# Mutating a minibinder against a Paraburkholderia RNase A-like domain

The binder covers a surface built from the target's strands, helices and loops. The strands present a hydrophobic patch of Leu105, Val107, Leu121 and Phe124, along with Arg78, Lys103 and Lys109. Helices contribute Thr15, Lys18 and His19, while loops add Pro35, Trp36, Pro38, Pro76, Lys94 and Asp126.

The target is an RNase A-like domain-containing protein from Paraburkholderia, possibly one domain of the full chain, and the binder is a 63-residue miniprotein. All structures and affinity changes here are computational predictions rather than experimental observations.

Target sequence: MEHEARTLNGTGGHTLLKHVGKDEAWLRQRLKDEPWIPAATSFKDQRTAERAISEVMMADADRIRLWARSTGMRAPLRITKHVSEDIGYGIVRKTGGLVMGNKVLVVLKGETYNGMPYYVLTAFVDL

Starting binder: QRLRVEYTDLPGGRVRVTVRKGGRSVTFTASDNDKVYIDEDENWLFFESENETFFIDFDFEDD

In silico complex, binder last:
Amino acid sequence: MEHEARTLNGTGGHTLLKHVGKDEAWLRQRLKDEPWIPAATSFKDQRTAERAISEVMMADADRIRLWARSTGMRAPLRITKHVSEDIGYGIVRKTGGLVMGNKVLVVLKGETYNGMPYYVLTAFVDL
Amino acid sequence: QRLRVEYTDLPGGRVRVTVRKGGRSVTFTASDNDKVYIDEDENWLFFESENETFFIDFDFEDD
């Protein structure tokens, strides 16, 4: 049984994306299994996820650069952005409806990986 | 060691959540308007309410 974890090599990440291409039944089951989440979401597909993450990081490139160059212990950097198109979808617990989304949360971890002073720890569609 | 997640339903649609790894633990209460995401494999926790926001990477040593 193959789970949909993917490696983000092109974005400097080593964290596998877990929620790509999930169908509605999977999302509804996740809401049952994890009563603490406000929504179960998924990117449309791997290519779309990579494009969305790249757009977010390009939009905040100066902020990322400043954070990455800081000395001492660097807490993870959290970036939330609306991207230019709908790149995912999900089911919101309060309403129960399946909706499209274009807001992406990206978390960077300030540890050297693959020649970069940081990598993408996680990213998900924020509804 | 992976994260362990425990929860208790509270009145008003709230949930009390405890997230543990080793000797570290975090307990918080989330309403249905709050954002809570937990990754038990990658060992992180994200919480956002109108009053506070935190991200905890349980594999990141802070002290």

Each trial mutates the working design, the best binder so far, and is compared with it. Mutations always refer to the binder.

## Trial 1: Phe46→Met, Thr53→Glu and Asp63→Gln

Predicted affinity increases with these mutations, and all are carried forward. On strand 5, Met46 keeps the packing that phenylalanine made against target Arg78 but gives up Leu105. On strand 6, Thr53 only grazes Arg78, whereas Glu53 packs against it and forms a salt bridge. Loop residue 63 makes no lasting contact in either form. Charge pairing may help, but no mutation can be credited individually.

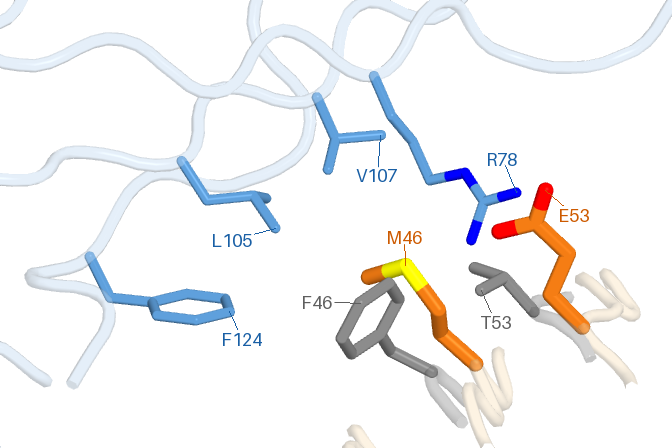
Phe46→Met and Thr53→Glu near target Arg78, Leu105, Val107 and Phe124, with old side chains gray, new ones orange and target residues blue. Each close-up shows one of several predicted models, with close polar atoms joined by dashes; the description keeps to bonds found in a majority of the models.

## Trial 2: Val5→Ile and Glu42→Asp

This pair raises predicted affinity and joins the working design. Ile5, on strand 1, packs against target Trp36 as valine did, offering slightly more hydrophobic surface. Shortening loop residue 42 trades a glancing contact with target Lys18 for similarly light ones with His14, Thr15 and Leu121. Elsewhere, binder Phe55 gains packing on target Arg78, and binder Tyr37 on target Ile37. The source of the gain is unresolved.

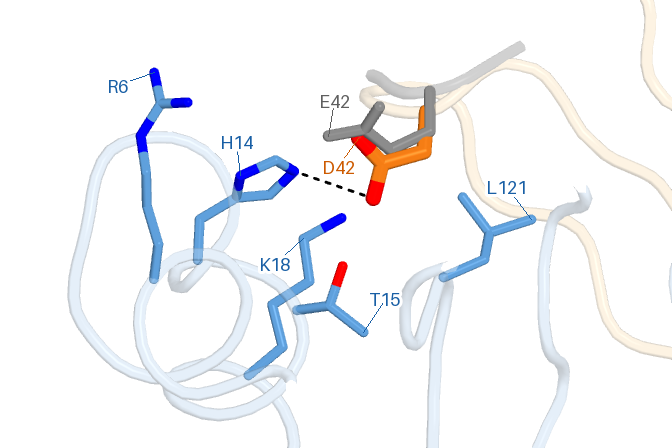
Glu42→Asp beside target His14, Thr15, Lys18 and Leu121.

## Trial 3: Glu53→Lys and Phe55→Arg

Predicted affinity falls sharply, and the variant cannot be placed reliably on the target. In the working design, strand 6 pairs Glu53 with target Arg78 and rests Phe55 on Pro76, Arg78, Val107 and Leu121. The mutations plausibly bring positive charge against an arginine while removing a ring from a hydrophobic patch. Both are discarded.

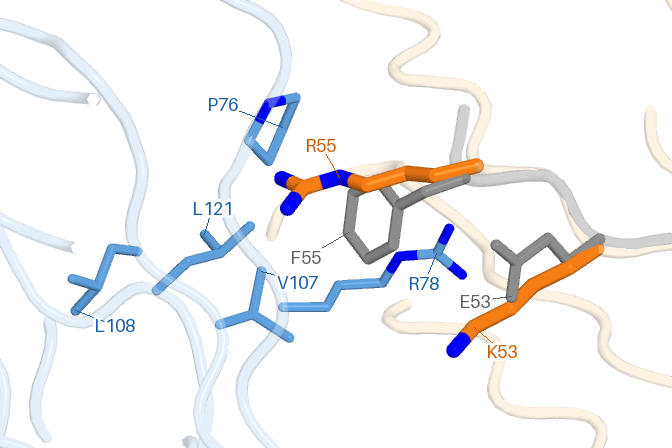
Phe55→Arg and Glu53→Lys, overlaid on the earlier pose, with target Pro76, Arg78, Val107 and Leu121.

## Trial 4: Tyr7→Gln

Glutamine at position 7 lowers predicted affinity, so tyrosine stays. From strand 1, Tyr7 packs against target Pro35 and Trp36, whereas Gln7 only brushes Trp36. Binder Asp32 and Phe55 also lose packing on target Lys94 and Arg78, respectively. The decrease may reflect a looser fit around the tryptophan and beyond.

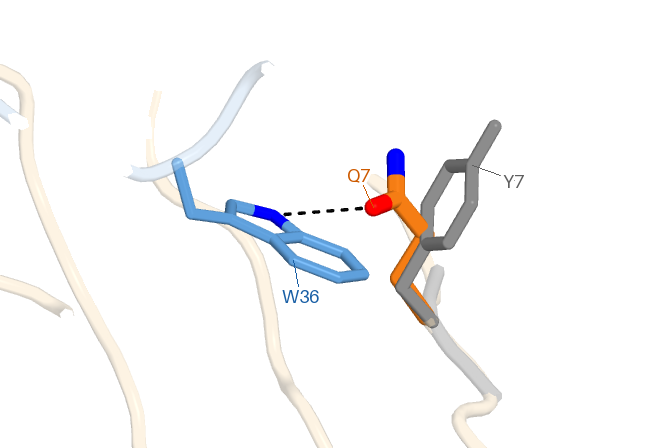
Tyr7→Gln beside target Trp36, with the old binder overlaid on the new pose.

## Trial 5: Asp42→His and Glu61→Met

These loop mutations cause a large decrease in predicted affinity, leave the binding arrangement uncertain, and are dropped. Asp42 lightly touches target His14, Thr15 and Leu121, and Glu61 skims Met73. Such faint contacts explain little, although losing acidic groups may be costly against a surface rich in lysine and arginine.

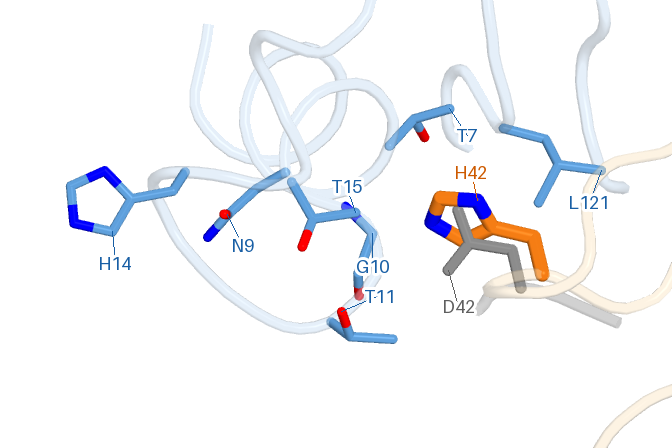
Asp42→His near target Thr11, His14, Thr15 and Leu121.

## Trial 6: Val36→Met

Predicted affinity decreases with methionine here, and valine is retained. Either residue packs from strand 4 against target Trp36, but in the variant binder Tyr7 leaves target Pro35, and packing on target Lys94 and Arg78 is reduced. The longer side chain may nudge the binder out of position.

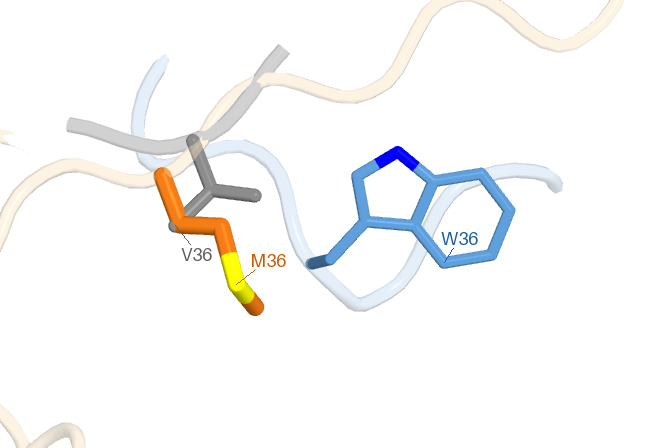
Val36→Met beside target Trp36.

## Trial 7: Lys35→Pro and Ile38→Met

A steep drop in predicted affinity follows, with no dependable model of the complex, and the pair is rejected. On strand 4, Lys35 packs against target Pro38 and forms a salt bridge with Asp126, despite the like charge of nearby Lys103. Ile38 packs against target Trp36. Proline removes the charge and a backbone hydrogen-bond donor, while methionine replaces a branched side chain suited to strands. Either could be responsible.

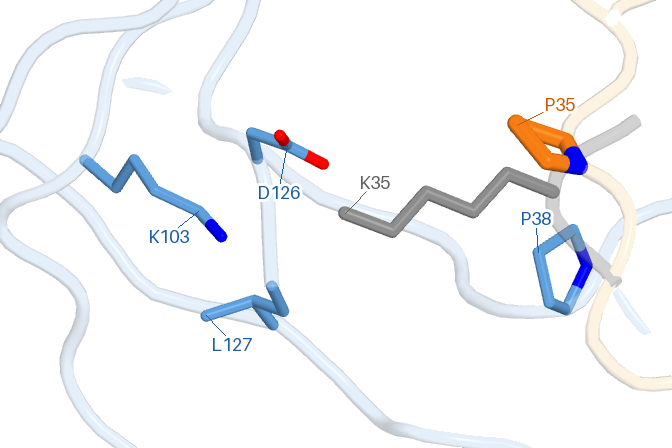
Lys35→Pro among target Pro38, Lys103, Asp126 and Leu127.

## Trial 8: Tyr37→Arg

Arginine greatly reduces predicted affinity, and the binder's position becomes uncertain. Tyr37, on strand 4, lies against target Ile37, Pro38 and Phe124. A flexible, charged side chain is probably a poor substitute for a ring among these nonpolar neighbors. The working design is unchanged.

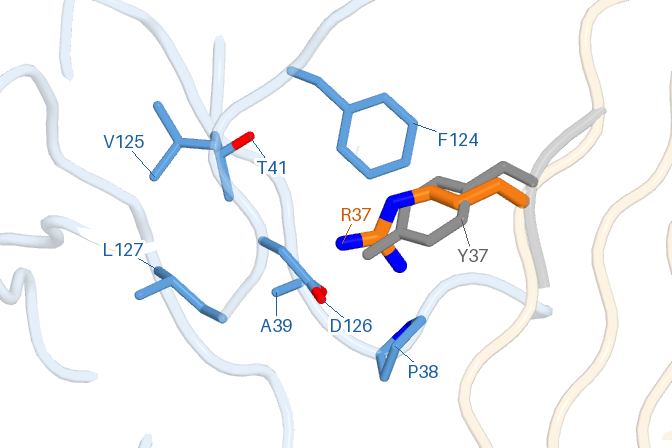
Tyr37→Arg near target Pro38, Phe124 and Asp126.

## Trial 9: Val36→Pro and Asn51→Glu

Together these mutations increase predicted affinity, and both are adopted. Pro36 preserves the packing on target Trp36, and loop residue 51 has no persistent contact before or after. Binder Val17 now reaches target Trp36, Met46 shifts from target Leu105 to Val107, and Tyr37 releases target Ile37 and Pro38. Compact, rigid proline may seat the binder better, or the added negative charge may suit the basic surface. The trial does not separate these effects.

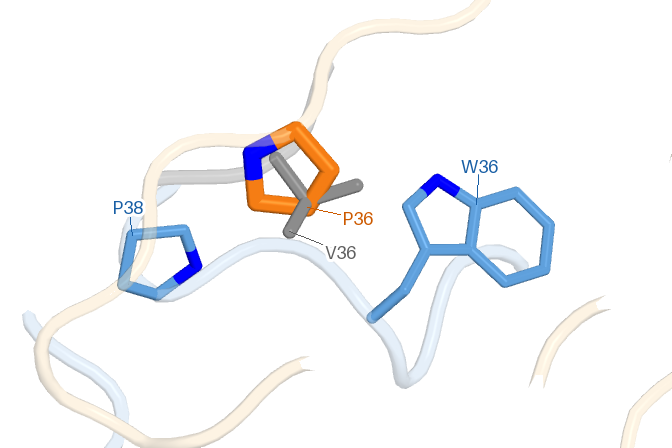
Val36→Pro with target Trp36 and Pro38.

## Trial 10: Asp39→Arg

Predicted affinity decreases greatly on this charge reversal, and no convincing complex emerges. Asp39, on strand 4, forms a salt bridge with target Lys18, so arginine would probably turn attraction into repulsion. Aspartate is kept.

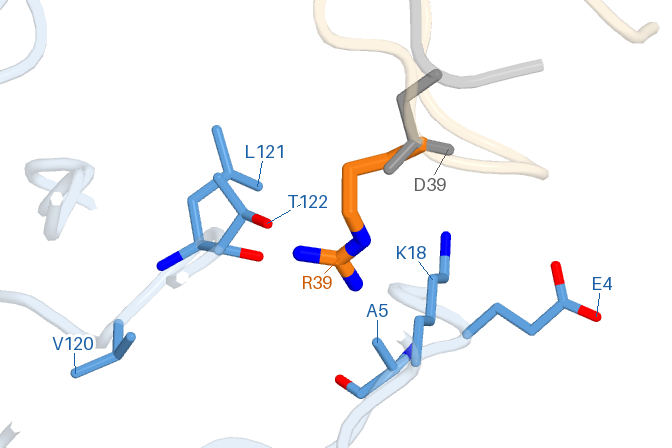
Asp39→Arg, overlaid on the earlier pose, near target Lys18, Leu121 and Thr122.

## Trial 11: Trp44→Gln

The result is a large loss of predicted affinity and an unreliable placement of the binder. Trp44 extends from strand 5 onto target Leu121 and Thr122. Polar glutamine presumably cannot cover this patch as an aromatic ring does, and the mutation is set aside.

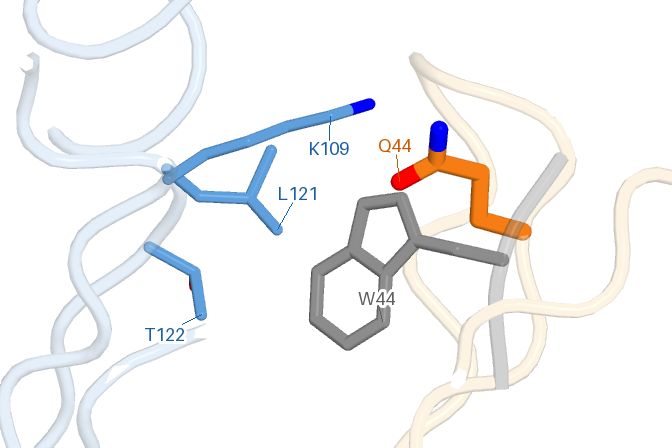
Trp44→Gln with target Lys109, Leu121 and Thr122.

## Trial 12: Asp42→Trp and Phe54→Asp

This variant has far lower predicted affinity, lacks a well-defined binding mode, and is not pursued. Loop residue Asp42 by now forms a salt bridge with target Lys18, which tryptophan cannot make. Phe54, on strand 6, hydrogen-bonds to target Arg78 through its backbone, so replacing its ring with aspartate might act indirectly by destabilizing the binder's fold. Neither explanation is tested alone.

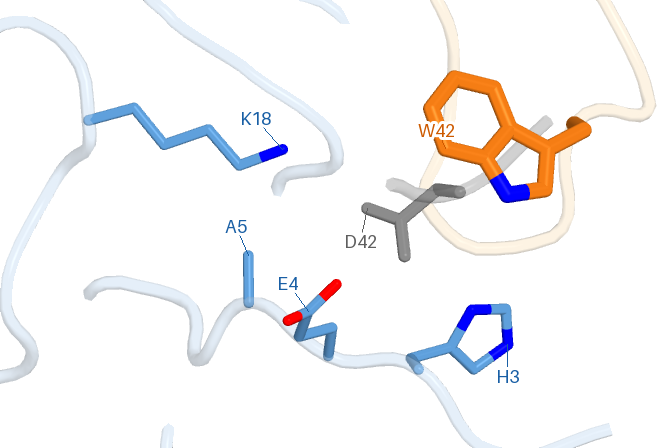
Asp42→Trp, overlaid on the earlier pose, near target His3, Glu4, Ala5 and Lys18.

## Trial 13: Phe60→Glu

Glutamate at this loop position increases predicted affinity and enters the working design. Phe60 no longer makes any stable contact with the target, whereas Glu60 forms a salt bridge with target Lys109. Exchanging an idle hydrophobic group for a complementary charge probably accounts for the gain.

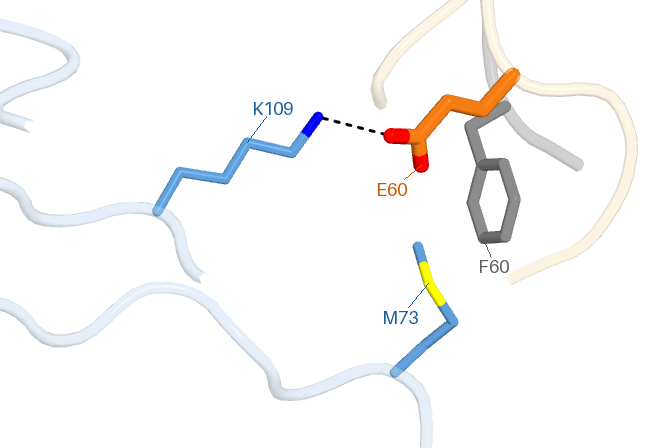
Phe60→Glu with target Met73 and Lys109.

## Trial 14: Asp41→Glu

Predicted affinity is essentially unchanged, so Asp41 remains. Both acids form a salt bridge from this loop to target Lys18. Glutamate gives up packing and a hydrogen bond with target His14 but packs against Lys18. Meanwhile, binder Asp39 gains a hydrogen bond to target Thr15, and Tyr37 loses packing on target Phe124. These exchanges appear to balance.

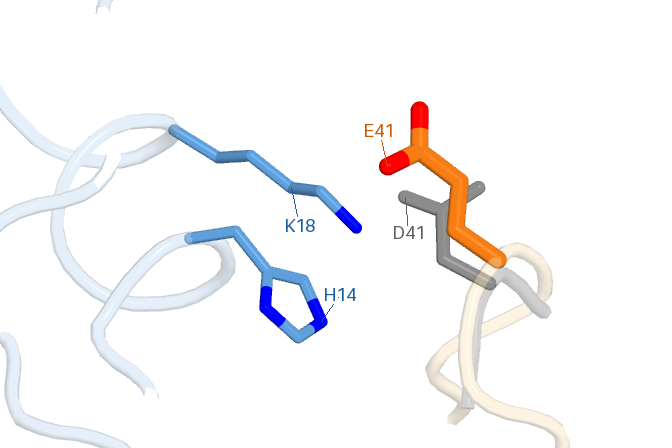
Asp41→Glu with target His14 and Lys18.

## Trial 15: Ile5→Thr and Phe47→Tyr

Predicted affinity drops markedly, and neither mutation is kept. Residue 5 on strand 1 still packs against target Trp36, and residue 47 on strand 5 still has only marginal side-chain contact with Arg78. The contacts therefore do not explain the loss. Each mutation introduces a hydroxyl group, which could be unfavorable in nonpolar surroundings.

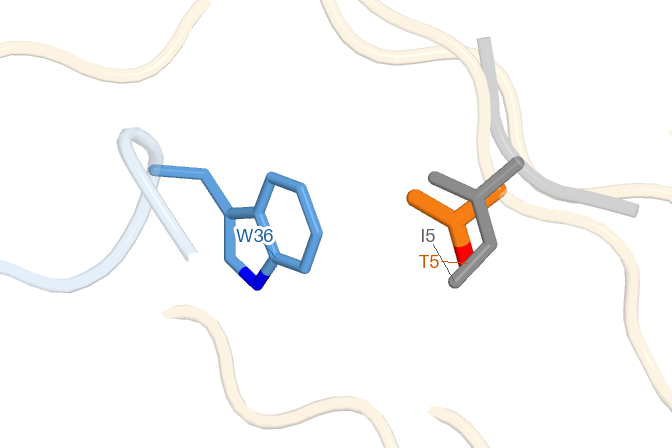
Ile5→Thr beside target Trp36.

## Trial 16: Tyr37→Ile

With isoleucine, predicted affinity decreases steeply, and Tyr37 is retained. The tyrosine on strand 4 now hydrogen-bonds to target His19 as well as packing on Phe124, and isoleucine keeps only the packing. Binder Met46 also moves off target Arg78 and gains contact with Pro76. Taken with the arginine result, this suggests that the site prefers tyrosine's combination of a ring and a hydroxyl.

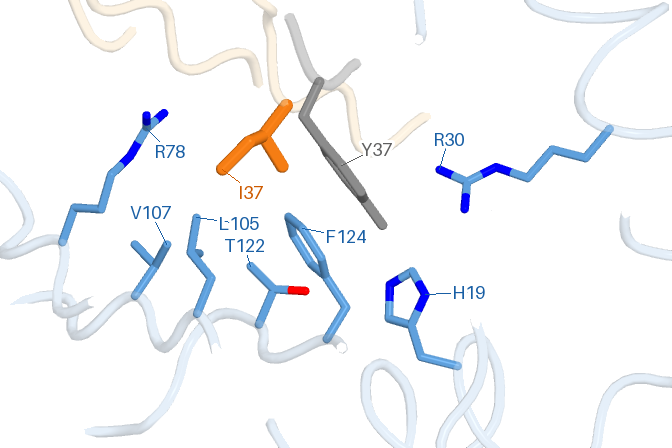
Tyr37→Ile among target His19, Leu105, Val107 and Phe124.

## Trial 17: Tyr7→Ser

Serine leaves predicted affinity about the same and is not adopted. Ser7 loses the contact with target Pro35 but still packs against Trp36, which Gln7 largely failed to do in an earlier working design. Contact with the tryptophan may matter more than a ring at this strand 1 position.

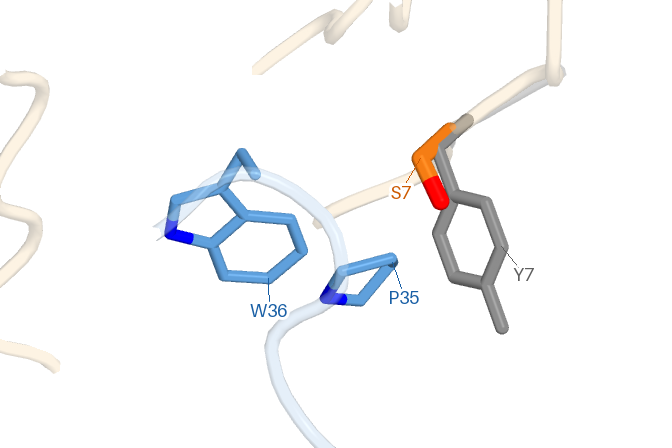
Tyr7→Ser with target Pro35 and Trp36.

## Trial 18: Tyr7→Phe and Glu53→Gln

There is no appreciable change in predicted affinity, and the working design stands. Phe7 reproduces the tyrosine's packing on target Pro35 and Trp36. On strand 6, Gln53 loses the salt bridge to target Arg78 and scarcely reaches it. Unless their effects cancel, both the hydroxyl and the salt bridge seem dispensable.

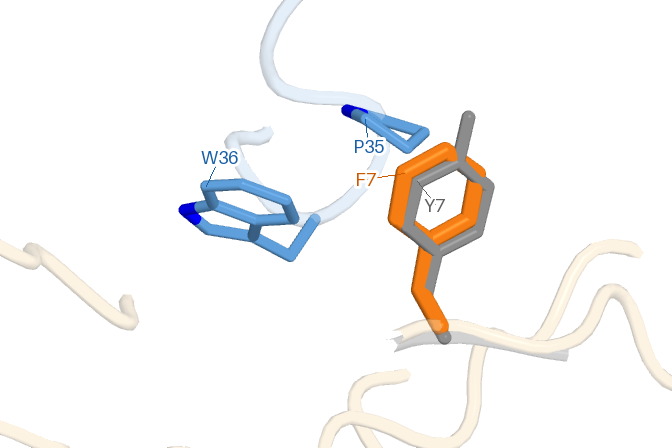
Tyr7→Phe with target Pro35 and Trp36.

## Trial 19: Trp44→Phe

Predicted affinity increases with phenylalanine, which is carried forward. Phe44 packs from strand 5 against target Leu121 and Thr122, just as tryptophan does. Elsewhere, binder Glu53 loses its salt bridge to target Arg78, and Phe55 its packing on target Lys109. No new contact explains the gain, but the smaller ring may fit better while keeping the hydrophobic character that glutamine lacked.

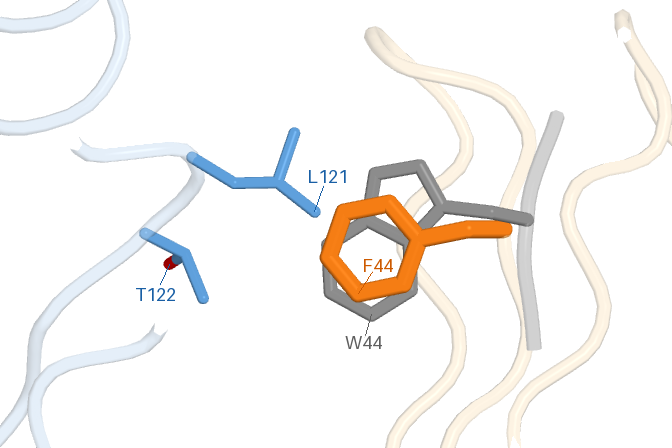
Trp44→Phe with target Leu121 and Thr122.

## The final design

The variant from trial 19 is the best overall, with a confidently modelled interface and much higher predicted affinity than the starting binder. It carries Val5→Ile, Val36→Pro, Glu42→Asp, Trp44→Phe, Phe46→Met, Asn51→Glu, Thr53→Glu, Phe60→Glu and Asp63→Gln.

Final binder: QRLRIEYTDLPGGRVRVTVRKGGRSVTFTASDNDKPYIDEDDNFLMFESEEEEFFIDFDEEDQ

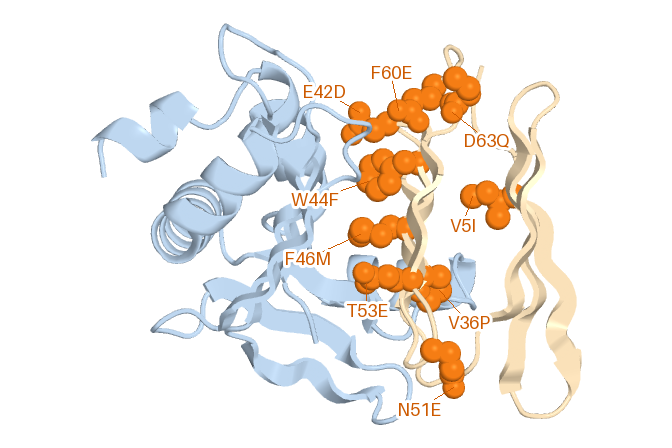
The final complex, with the target pale blue, the binder pale orange and side chains that differ from the start shown as orange spheres.

## What this target wants from a binder

The predictions favor nonpolar cover for the target's strands and exposed tryptophan. Binder position 44 suits an aromatic residue, preferably phenylalanine, over target Leu121 and Thr122. Tyr37 is favored for packing on target Phe124 while hydrogen-bonding to His19. Met46 and Phe55 extend the cover to target Pro76, Arg78 and Val107, and Ile5, Pro36 and Ile38 gather around target Trp36, although these positions were changed mostly in combination.

The predictions also favor complementary charges: Asp39 and an acid at position 41 facing target Lys18, Asp57 and Glu60 facing target Lys109, and Lys35 facing target Asp126. Binder position 7 tolerates phenylalanine or serine, and position 53 appears not to need its charge.

The changes to avoid, according to the predictions, are arginine at binder position 39, arginine or isoleucine at 37, glutamine at 7 or 44, and methionine at 36. Paired mutations also caution against bulky rings at 42, positive charge at 53 and 55, proline at 35, and added polarity at 5, 47 or 54, though none of these is implicated on its own.